Researcher: The target is a DUF3617 family protein from Hyphomicrobiales: MKLIGSAILIATLMTAISGQAQSAETGGSIFGTWKGKYAESCKAVRNETTEDFLVIGKKTVKRYEGNCAITKHTSKGASHIIQFLCETEGETVRDSLNITQLNANKISIAGAGEYERCK

The starting nanobody, numbered sequentially, is: AVQLQASGGGFVQPGGSLRLSCAASGFTFSRYYMGWFRQAPGKEREFVSAISRKGGSTYYADSVKGRFTISRDNSKNTVYLQMNSLRAEDTATYYCAANGRFLTENIEAYDYWGQGTQVTVSS

The two are predicted to dock like this:
């Protein structure tokens, strides 16, 4: 639990502010750009100078060597199963990801390990 | 039928070098991440190195960093492990393995396994 340290008493009854902080944390969704442990930085992911990343959108999954269309997304609590079809130069491949959201910025993918969110 | 045929092992003195090769067939090689693992007698199989589908990312266990180099030639369906500055503790059966999903050291992610090639480092 990390507190916003500047508040002090002046916090002024920052009543409305607390609500915003809670809403921002809903970014605990699995959607986003995710860096694997072997990528040196999120800059390398954005520039595609590493192959160790995933981009999970509402309708798509992007991997270094494929853009994939999500066919089914099942979720229960922090657990997600995403089924998808990938097209790579003349081939369609069916695959899935079993994802556990660990916190807003970290997921675990069965078989692959932990990924960190890139902003 | 999927086959991974490892070769290039042998006997070598400490400080010597060996180059392992692993020829693949039965699957589209360029779509697979490749790894090398090793197992010494009485020990669990352990990760050595992995390489991405196009070879743009490589990773090594700490114990072999700087001494071993993984590479691949997708036109020959072959992955290699160049082993330099060999030590007695590198003695093991070396296995190549393939997985179609992730660049990872996680042994359970690898679907296809070779039969292995023996490396013995001894005076």
């Amino acid at each position: 639990m990390k507190l916003i340290g500047s508040a002090i008493l002046i916090a002024t009854l920052m009543t409305a502010i607390s609500g915003q902080a809670q809403s921002a944390e809903t970014g605990g969704s699995i959607f986003g750009t995710w860096k694997g442990k072997y990528a040196e930085s999120c800059k390398a992911v954005r520039n595609e100078t590493t192959e160790d990343f995933l981009v999970i959108g509402k309708k798509t999954v992007k991997r270094y060597e494929g853009n994939c269309a999500i066919t089914k997304h099942t979720s229960k609590g922090a657990s997600h199963i995403i089924q998808f079809l990938c097209e790579t130069e003349g081939e369609t491949v069916r695959d899935s990801l079993n994802i556990t959201q660990l916190n807003a910025n970290k997921i675990s993918i069965a078989g692959a390990g932990e990924y960190e969110r890139c902003k | 039928a999927v086959q991974l045929q490892a070769s290039g092992g042998g006997f070598v003195q400490p400080g010597g070098s060996l180059r392992l090769s692993c020829a693949a067939s039965g699957f589209t090689f360029s779509r697979y991440y490749m790894g090398w693992f090793r197992q010494a007698p009485g020990k669990e199989r352990e990760f050595v190195s992995a390489i991405s589908r196009k070879g743009g990312s490589t990773y090594y266990a700490d114990s072999v960093k700087g001494r071993f180099t993984i590479s691949r030639d997708n036109s020959k369906n072959t992955v290699y492990l160049q082993m330099n500055s060999l030590r007695a503790e590198d003695t093991a059966t070396y296995y190549c393995a393939a997985n179609g999903r992730f660049l990872t050291e996680n042994i359970e992610a690898y679907d296809y396994w070779g039969q292995g090639t023996q490396v013995t480092v001894s005076s």

Modeller: All structures, and all verdicts on whether binding rises, falls or holds, are computed rather than measured.

Researcher: The first trial pairs p.Tyr59Val with p.Phe102Ile. The binder's Tyr59 rests against target Tyr38, and its Phe102 against target Leu97, Ile109, Gly111 and Ala112. Is this an improvement?

Modeller: No, it's a predicted step backward, with no reliable pose. Both replacements are smaller and may cover less nonpolar surface.

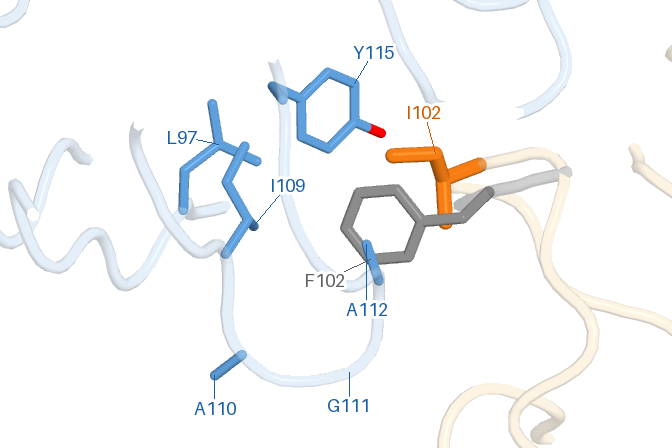
Close-up of p.Phe102Ile near target Leu97 and Ile109, with the old side chain gray, the new one orange and target residues blue. Dashes in these pictures mark polar contacts in a single prediction; the text follows the consensus of the predictions, so the two can differ.

Researcher: Estimate the effect of p.Phe102Gly alone, at that same CDR3 contact.

Modeller: It likely impairs binding. The pose is uncertain, but removing the ring probably leaves the target's hydrophobic patch uncovered and loosens the loop.

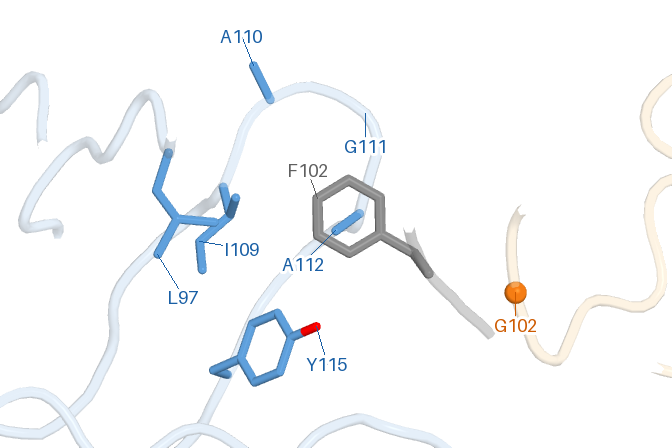
Mutation p.Phe102Gly beside target Leu97, Ile109 and Ala112.

Researcher: What's the outcome of p.Tyr33Glu, p.Ser57Asn and p.Tyr59Phe? In the binder, Tyr33 has no stable contact, Ser57 hydrogen-bonds to the target's Glu51 backbone, and Tyr59 meets target Tyr38.

Modeller: No meaningful shift is predicted, so the parent stays. Asn57 keeps the backbone bond and adds target Thr50, while Phe59 still meets Tyr38, suggesting the hydroxyl is dispensable. Binder Glu105 loses its backbone bond to Tyr38.

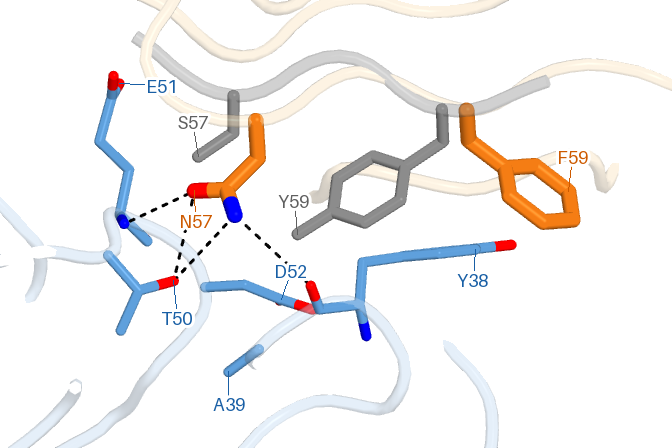
Mutations p.Ser57Asn and p.Tyr59Phe near target Tyr38, Thr50 and Glu51.

Researcher: CDR3's Leu103 also leans on target Tyr38. Does p.Leu103His improve on the parent?

Modeller: No, predicted binding falls, and no dependable pose emerges. Polar histidine may suit that aromatic surface less well than leucine.

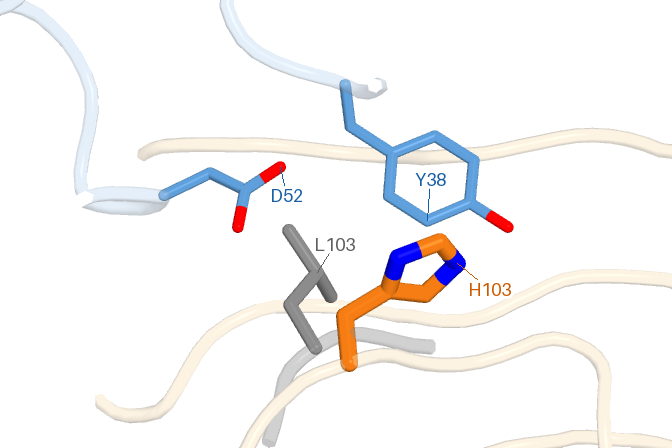
Mutation p.Leu103His, overlaid on the parent's pose, near target Tyr38 and Asp52.

Researcher: Estimate p.Ser52Arg with p.Arg101Asn. Binder Ser52 hydrogen-bonds to target Glu51, while Arg101 forms a salt bridge with target Asp95 and bonds to the neighbouring Ser96 backbone.

Modeller: They likely impair binding. Without a trustworthy pose, I can only suggest crowding at 52 or the missing charge at 101.

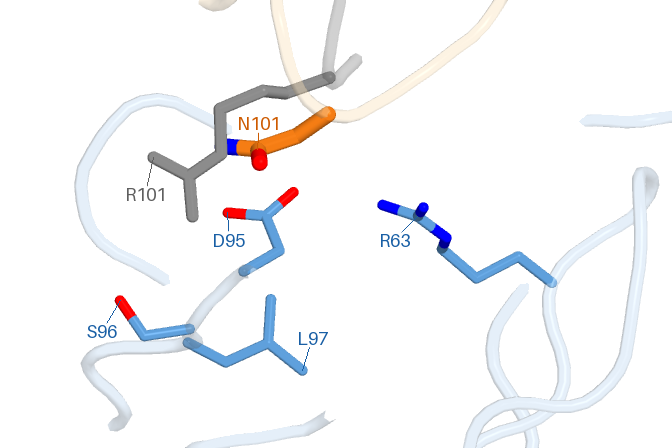
Mutation p.Arg101Asn beside target Asp95 and Ser96.

Researcher: What comes of p.Ser57Asp, at the CDR2 serine bonded to the target's Glu51 backbone?

Modeller: A predicted improvement, making this the parent. Asp57 keeps that bond and adds packing and a hydrogen bond with target Thr50, despite Glu51's like charge. Binder Arg31 gains a salt bridge to target Glu89, and binder Asn106 bonds to the target's Gly111 backbone, though binder Gly56 loses its Glu51 bond. Asparagine also reaches Thr50, so that contact alone may not explain the gain.

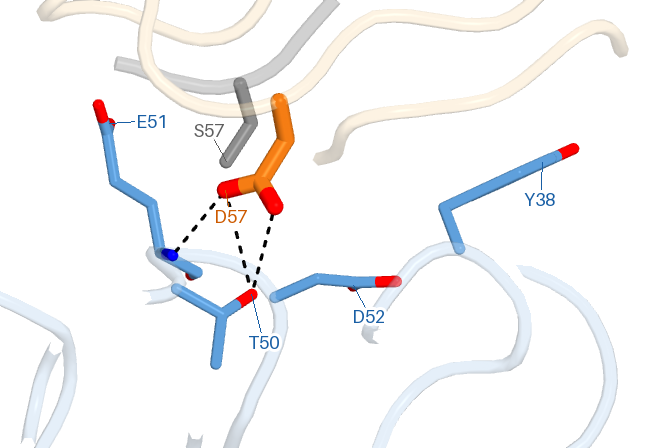
Mutation p.Ser57Asp beside target Thr50 and Glu51.

Researcher: Is p.Ser52Lys with p.Gly55Tyr and p.Leu103Trp an improvement? The parent's Ser52 bonds to target Glu51, Gly55 grazes it, and Leu103 meets target Tyr38.

Modeller: No, it's a large predicted step backward. The placement is unresolved, but three bulkier side chains may overcrowd the interface.

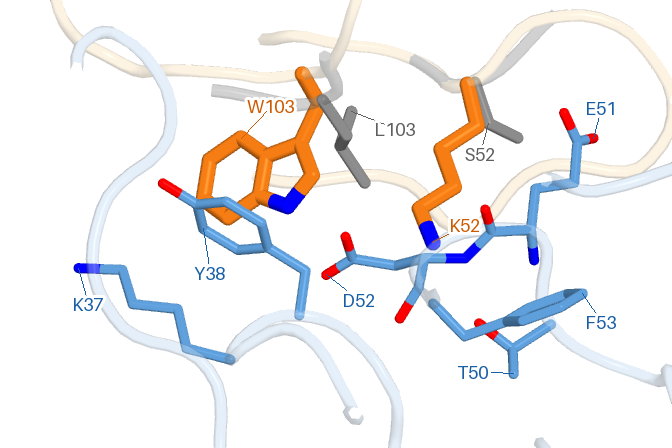
Mutations p.Leu103Trp and p.Ser52Lys, overlaid on the parent's pose, near target Tyr38 and Glu51.

Researcher: Estimate p.Phe102Ile with p.Leu103Met, where the old residues cover the target's Leu97 patch and Tyr38 respectively.

Modeller: They likely impair binding severely, and yield no convincing pose. Losing the aromatic ring is a plausible cause, given the glycine result, though this trial doesn't isolate it.

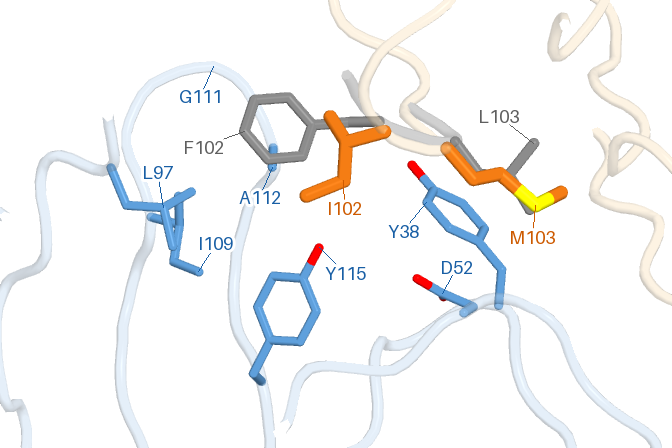
Mutations p.Phe102Ile and p.Leu103Met near target Tyr38, Leu97 and Ile109.

Researcher: What's the outcome of p.Arg53Val, p.Asp57Lys and p.Ala109Gln? Binder Arg53 bonds to target Glu51 and Tyr64, Asp57 holds target Thr50 and Glu51, and Ala109 touches target Gly111.

Modeller: A large predicted reduction. The new contacts are unclear, but removing Arg53's salt bridge to Glu51 while reversing the charge at 57 could disrupt CDR2's fit.

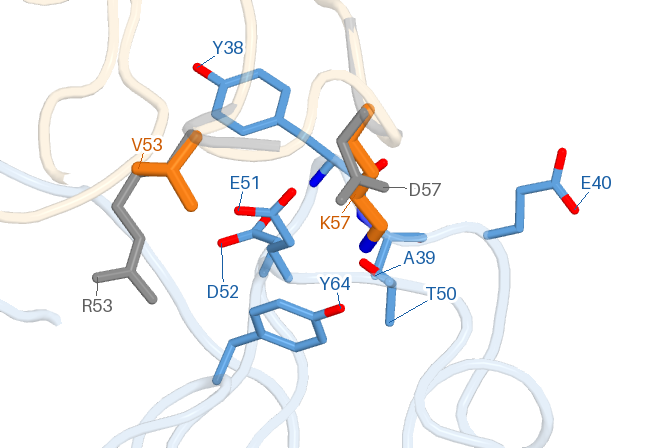
Mutations p.Asp57Lys and p.Arg53Val, overlaid on the parent's pose, near target Thr50, Glu51 and Tyr64.

Researcher: Do p.Gly55Glu, p.Arg101Tyr and p.Leu103Ile beat the parent? Its Gly55 grazes target Glu51, Arg101 bonds to target Asp95 and Ser96, and Leu103 meets target Tyr38.

Modeller: No, modelled binding is weaker. Glu55 finds no stable partner, and Ile103 touches target Tyr38 and Asp52. Tyr101 lies against Asp95 without the salt bridge or Ser96 bond, a plausible cost. Binder Phe102 also slips off target Ile109.

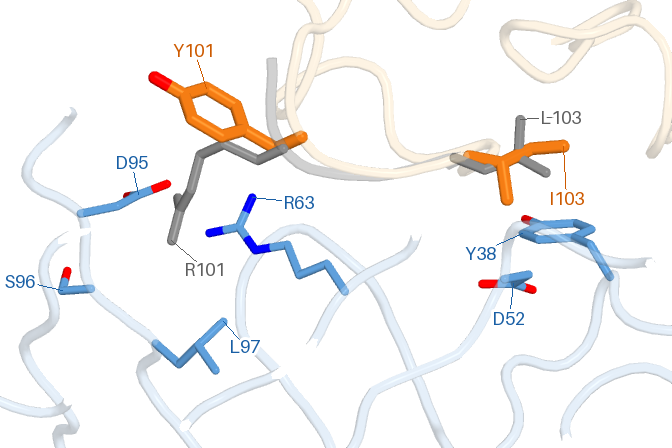
Mutations p.Arg101Tyr and p.Leu103Ile near target Asp95, Tyr38 and Asp52.

Researcher: Estimate p.Ser30Tyr, p.Asp57Ala and p.Asn106Val. Binder Ser30 has no lasting contact, Asp57 holds target Thr50 and Glu51, and Asn106 bonds to the target's Gly111 backbone.

Modeller: They likely impair binding greatly. No pose is well supported, but alanine and valine cannot make side-chain hydrogen bonds, which may weaken two loops' contacts at once.

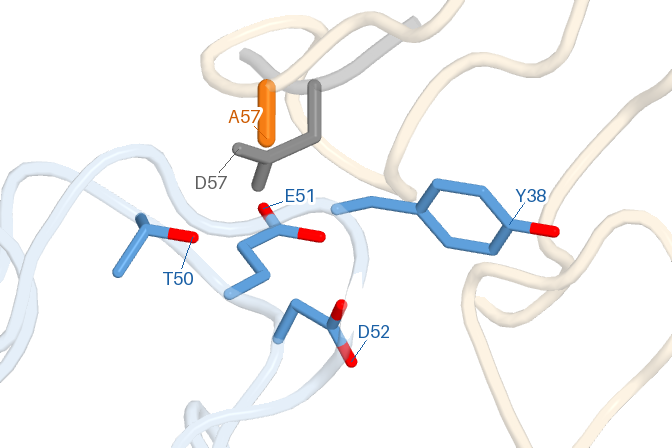
Mutation p.Asp57Ala beside target Thr50 and Glu51.

Researcher: What results from p.Thr28Lys with p.Gly56Leu? Binder Thr28 has no regular partner, and Gly56 only brushes target Glu51.

Modeller: A predicted improvement, and both carry forward. Lys28 forms a salt bridge with target Glu89. Leu56 nestles against target Thr49, Thr50, Glu51 and Tyr64, and the binder backbone at 55 and 56 bonds to Glu51. The added packing and charge pairing seem to outweigh losing binder Asn106's hydrogen bond.

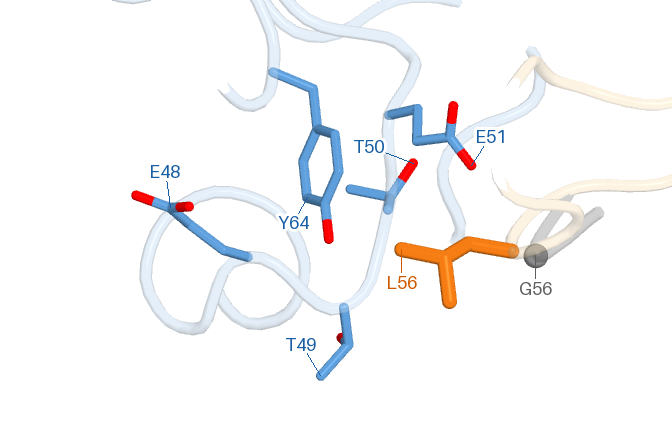
Mutation p.Gly56Leu among target Thr49, Thr50, Glu51 and Tyr64.

Researcher: Is p.Tyr59Ile with p.Phe102Met and p.Glu105Trp an improvement? Binder Tyr59 meets target Tyr38, Phe102 covers the hydrophobic patch, and Glu105 pairs with target Lys37.

Modeller: No, it's a predicted step backward. Ile59 retains Tyr38, but Met102 reaches only target Gly111 and Ala112, and Trp105 trades a salt bridge for a glancing touch on Tyr38. Either loss could matter.

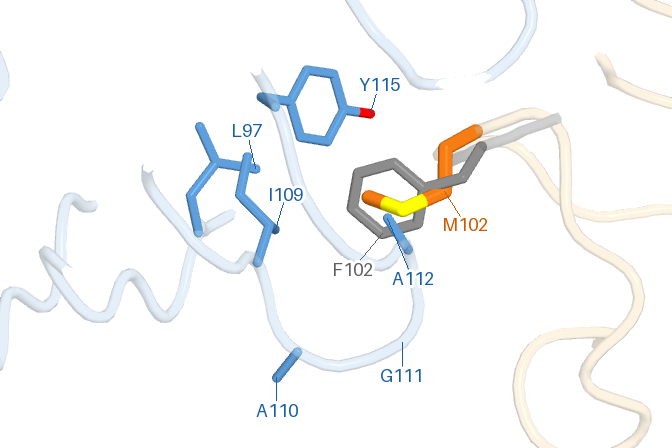
Mutation p.Phe102Met near target Leu97, Ile109, Gly111 and Ala112.

Researcher: Estimate p.Lys28Thr, p.Lys54Arg and p.Asn106Asp. Binder Lys28 pairs with target Glu89, Lys54 contacts target Glu51 and Tyr64, and Asn106 now skims target Gly111.

Modeller: They likely maintain binding, and the parent stays. Thr28 gives up the salt bridge and Asp106 has no stable contact, while Arg54 adds bridges to target Glu65 and Glu89. These may compensate, or Lys28's bridge may matter little.

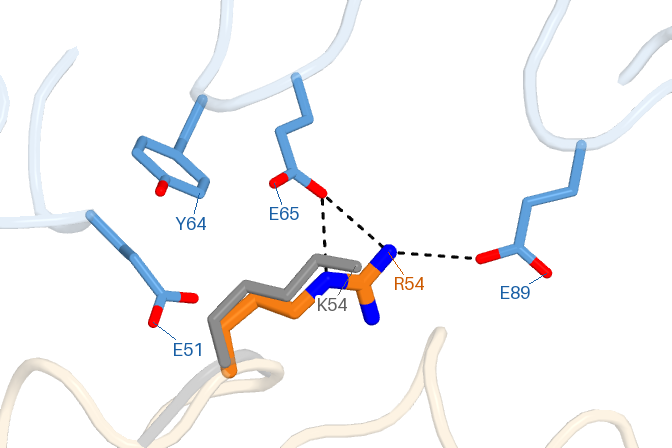
Mutation p.Lys54Arg among target Glu51, Tyr64, Glu65 and Glu89.

Researcher: What's the outcome of p.Ser30Thr, p.Gly55Arg and p.Leu103Met? Binder Ser30 grazes target Glu89, Gly55's backbone bonds to target Glu51, and Leu103 meets target Tyr38.

Modeller: A predicted improvement, so all three join the parent. Thr30 has no lasting contact, while Arg55 and Met103 keep their predecessors' partners. Binder Arg53 no longer sits near target Arg63, perhaps easing repulsion, but the contacts don't clearly explain the gain.

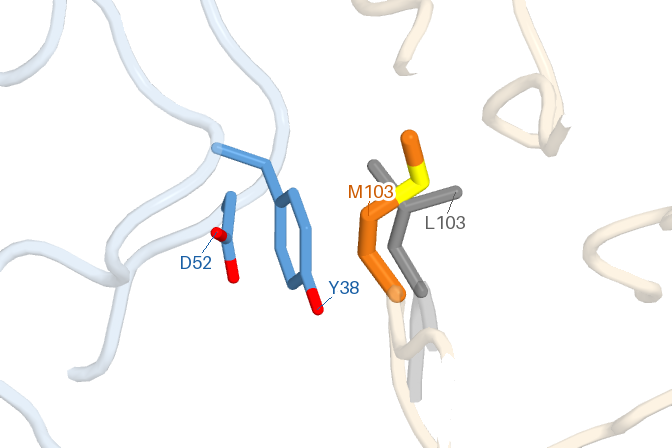
Mutation p.Leu103Met beside target Tyr38 and Asp52.

Researcher: Is p.Arg55Gly alone an improvement? That arginine bonds to target Glu51 through its backbone.

Modeller: No, it's predicted to be on par, so Arg55 stays. Glycine makes the same bond, although binder Arg53 again nears target Arg63 and binder Arg31 loses target Thr88 and Glu89. This suggests the previous gain owes more to Thr30 or Met103.

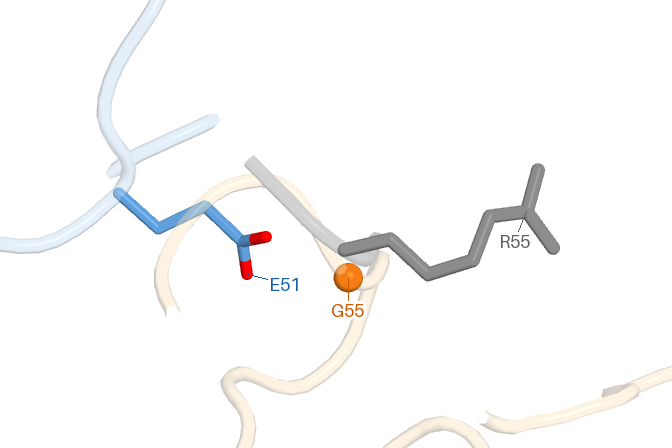
Mutation p.Arg55Gly beside target Glu51.

Researcher: Estimate p.Phe102Ile, p.Met103Phe and p.Glu105Tyr. Binder Phe102 covers the hydrophobic patch, Met103 meets target Tyr38, and Glu105 bonds to target Lys37 and Tyr38.

Modeller: They likely impair binding severely. Ile102 touches only target Ala112 and Tyr115. Phe103 meets target Tyr38 and Asp52, and Tyr105 rests on Tyr38 without either former bond. Extra rings there apparently cannot replace the lost packing and salt bridge.

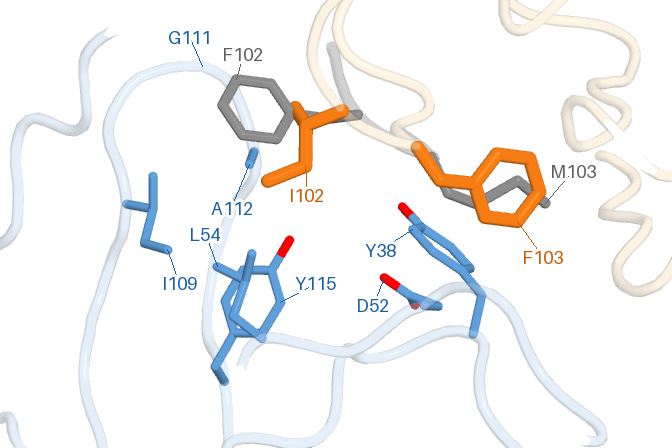
Mutations p.Phe102Ile and p.Met103Phe near target Tyr38, Asp52, Ala112 and Tyr115.

Researcher: What comes of p.Arg53Leu with p.Phe102Asn? Binder Arg53's backbone bonds to target Glu51, and Phe102 occupies its usual patch.

Modeller: A predicted reduction. Leu53 keeps the backbone bond, but Asn102 touches only target Ala112, probably being too small and polar for the patch. The binder's Arg101 and Arg31 also lose their links to target Asp95 and Thr88 respectively.

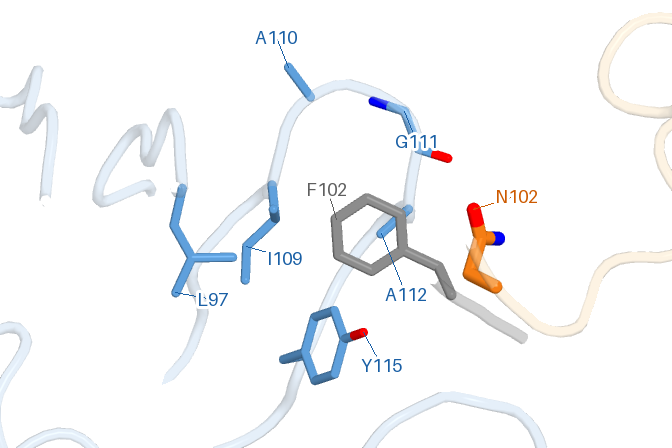
Mutation p.Phe102Asn near target Leu97, Ile109 and Ala112.

Researcher: Which design ranks best overall?

Modeller: The one carrying p.Thr28Lys, p.Ser30Thr, p.Gly55Arg, p.Gly56Leu, p.Ser57Asp and p.Leu103Met. It is predicted to bind far better than the start, with moderate confidence in its modelled interface.

Its sequence is: AVQLQASGGGFVQPGGSLRLSCAASGFKFTRYYMGWFRQAPGKEREFVSAISRKRLDTYYADSVKGRFTISRDNSKNTVYLQMNSLRAEDTATYYCAANGRFMTENIEAYDYWGQGTQVTVSS

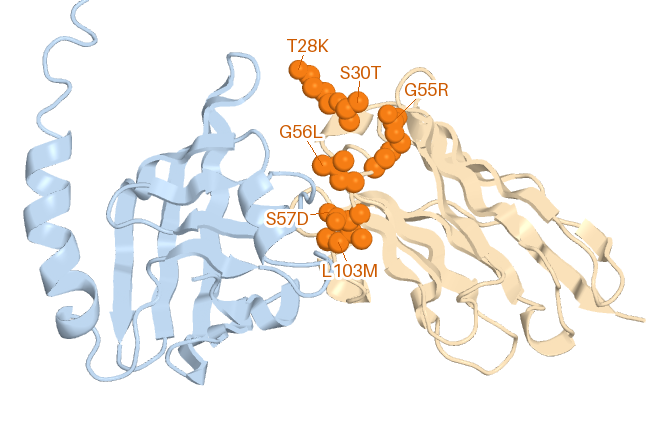
The whole final complex, with the target pale blue, the binder pale orange and side chains that differ from the start as orange spheres.

Researcher: What does this target want from a binder?

Modeller: The predictions favor a CDR2 that surrounds target Glu51, using small Ser52 and backbone hydrogen bonds from positions 53 to 56. Leucine at 56 adds packing, and aspartate at 57, beside target Thr50, is the only gain shown by a lone mutation. In CDR1, Arg31 complements target Glu89 and Glu91.

In CDR3, they favor phenylalanine at 102 over target Leu97 and Ile109, a positive charge at 101 for target Asp95, and a negative one at 105 for target Lys37. Target Tyr38 suits methionine or leucine at binder position 103 and an aromatic ring at 59.

They argue against replacing binder Phe102, since every variant doing so ranks lower, and against histidine at 103. Long basic residues at 52, lysine or alanine at 57, and lost charges at 101 or 105 also look unfavorable, though that evidence comes only from combined mutations.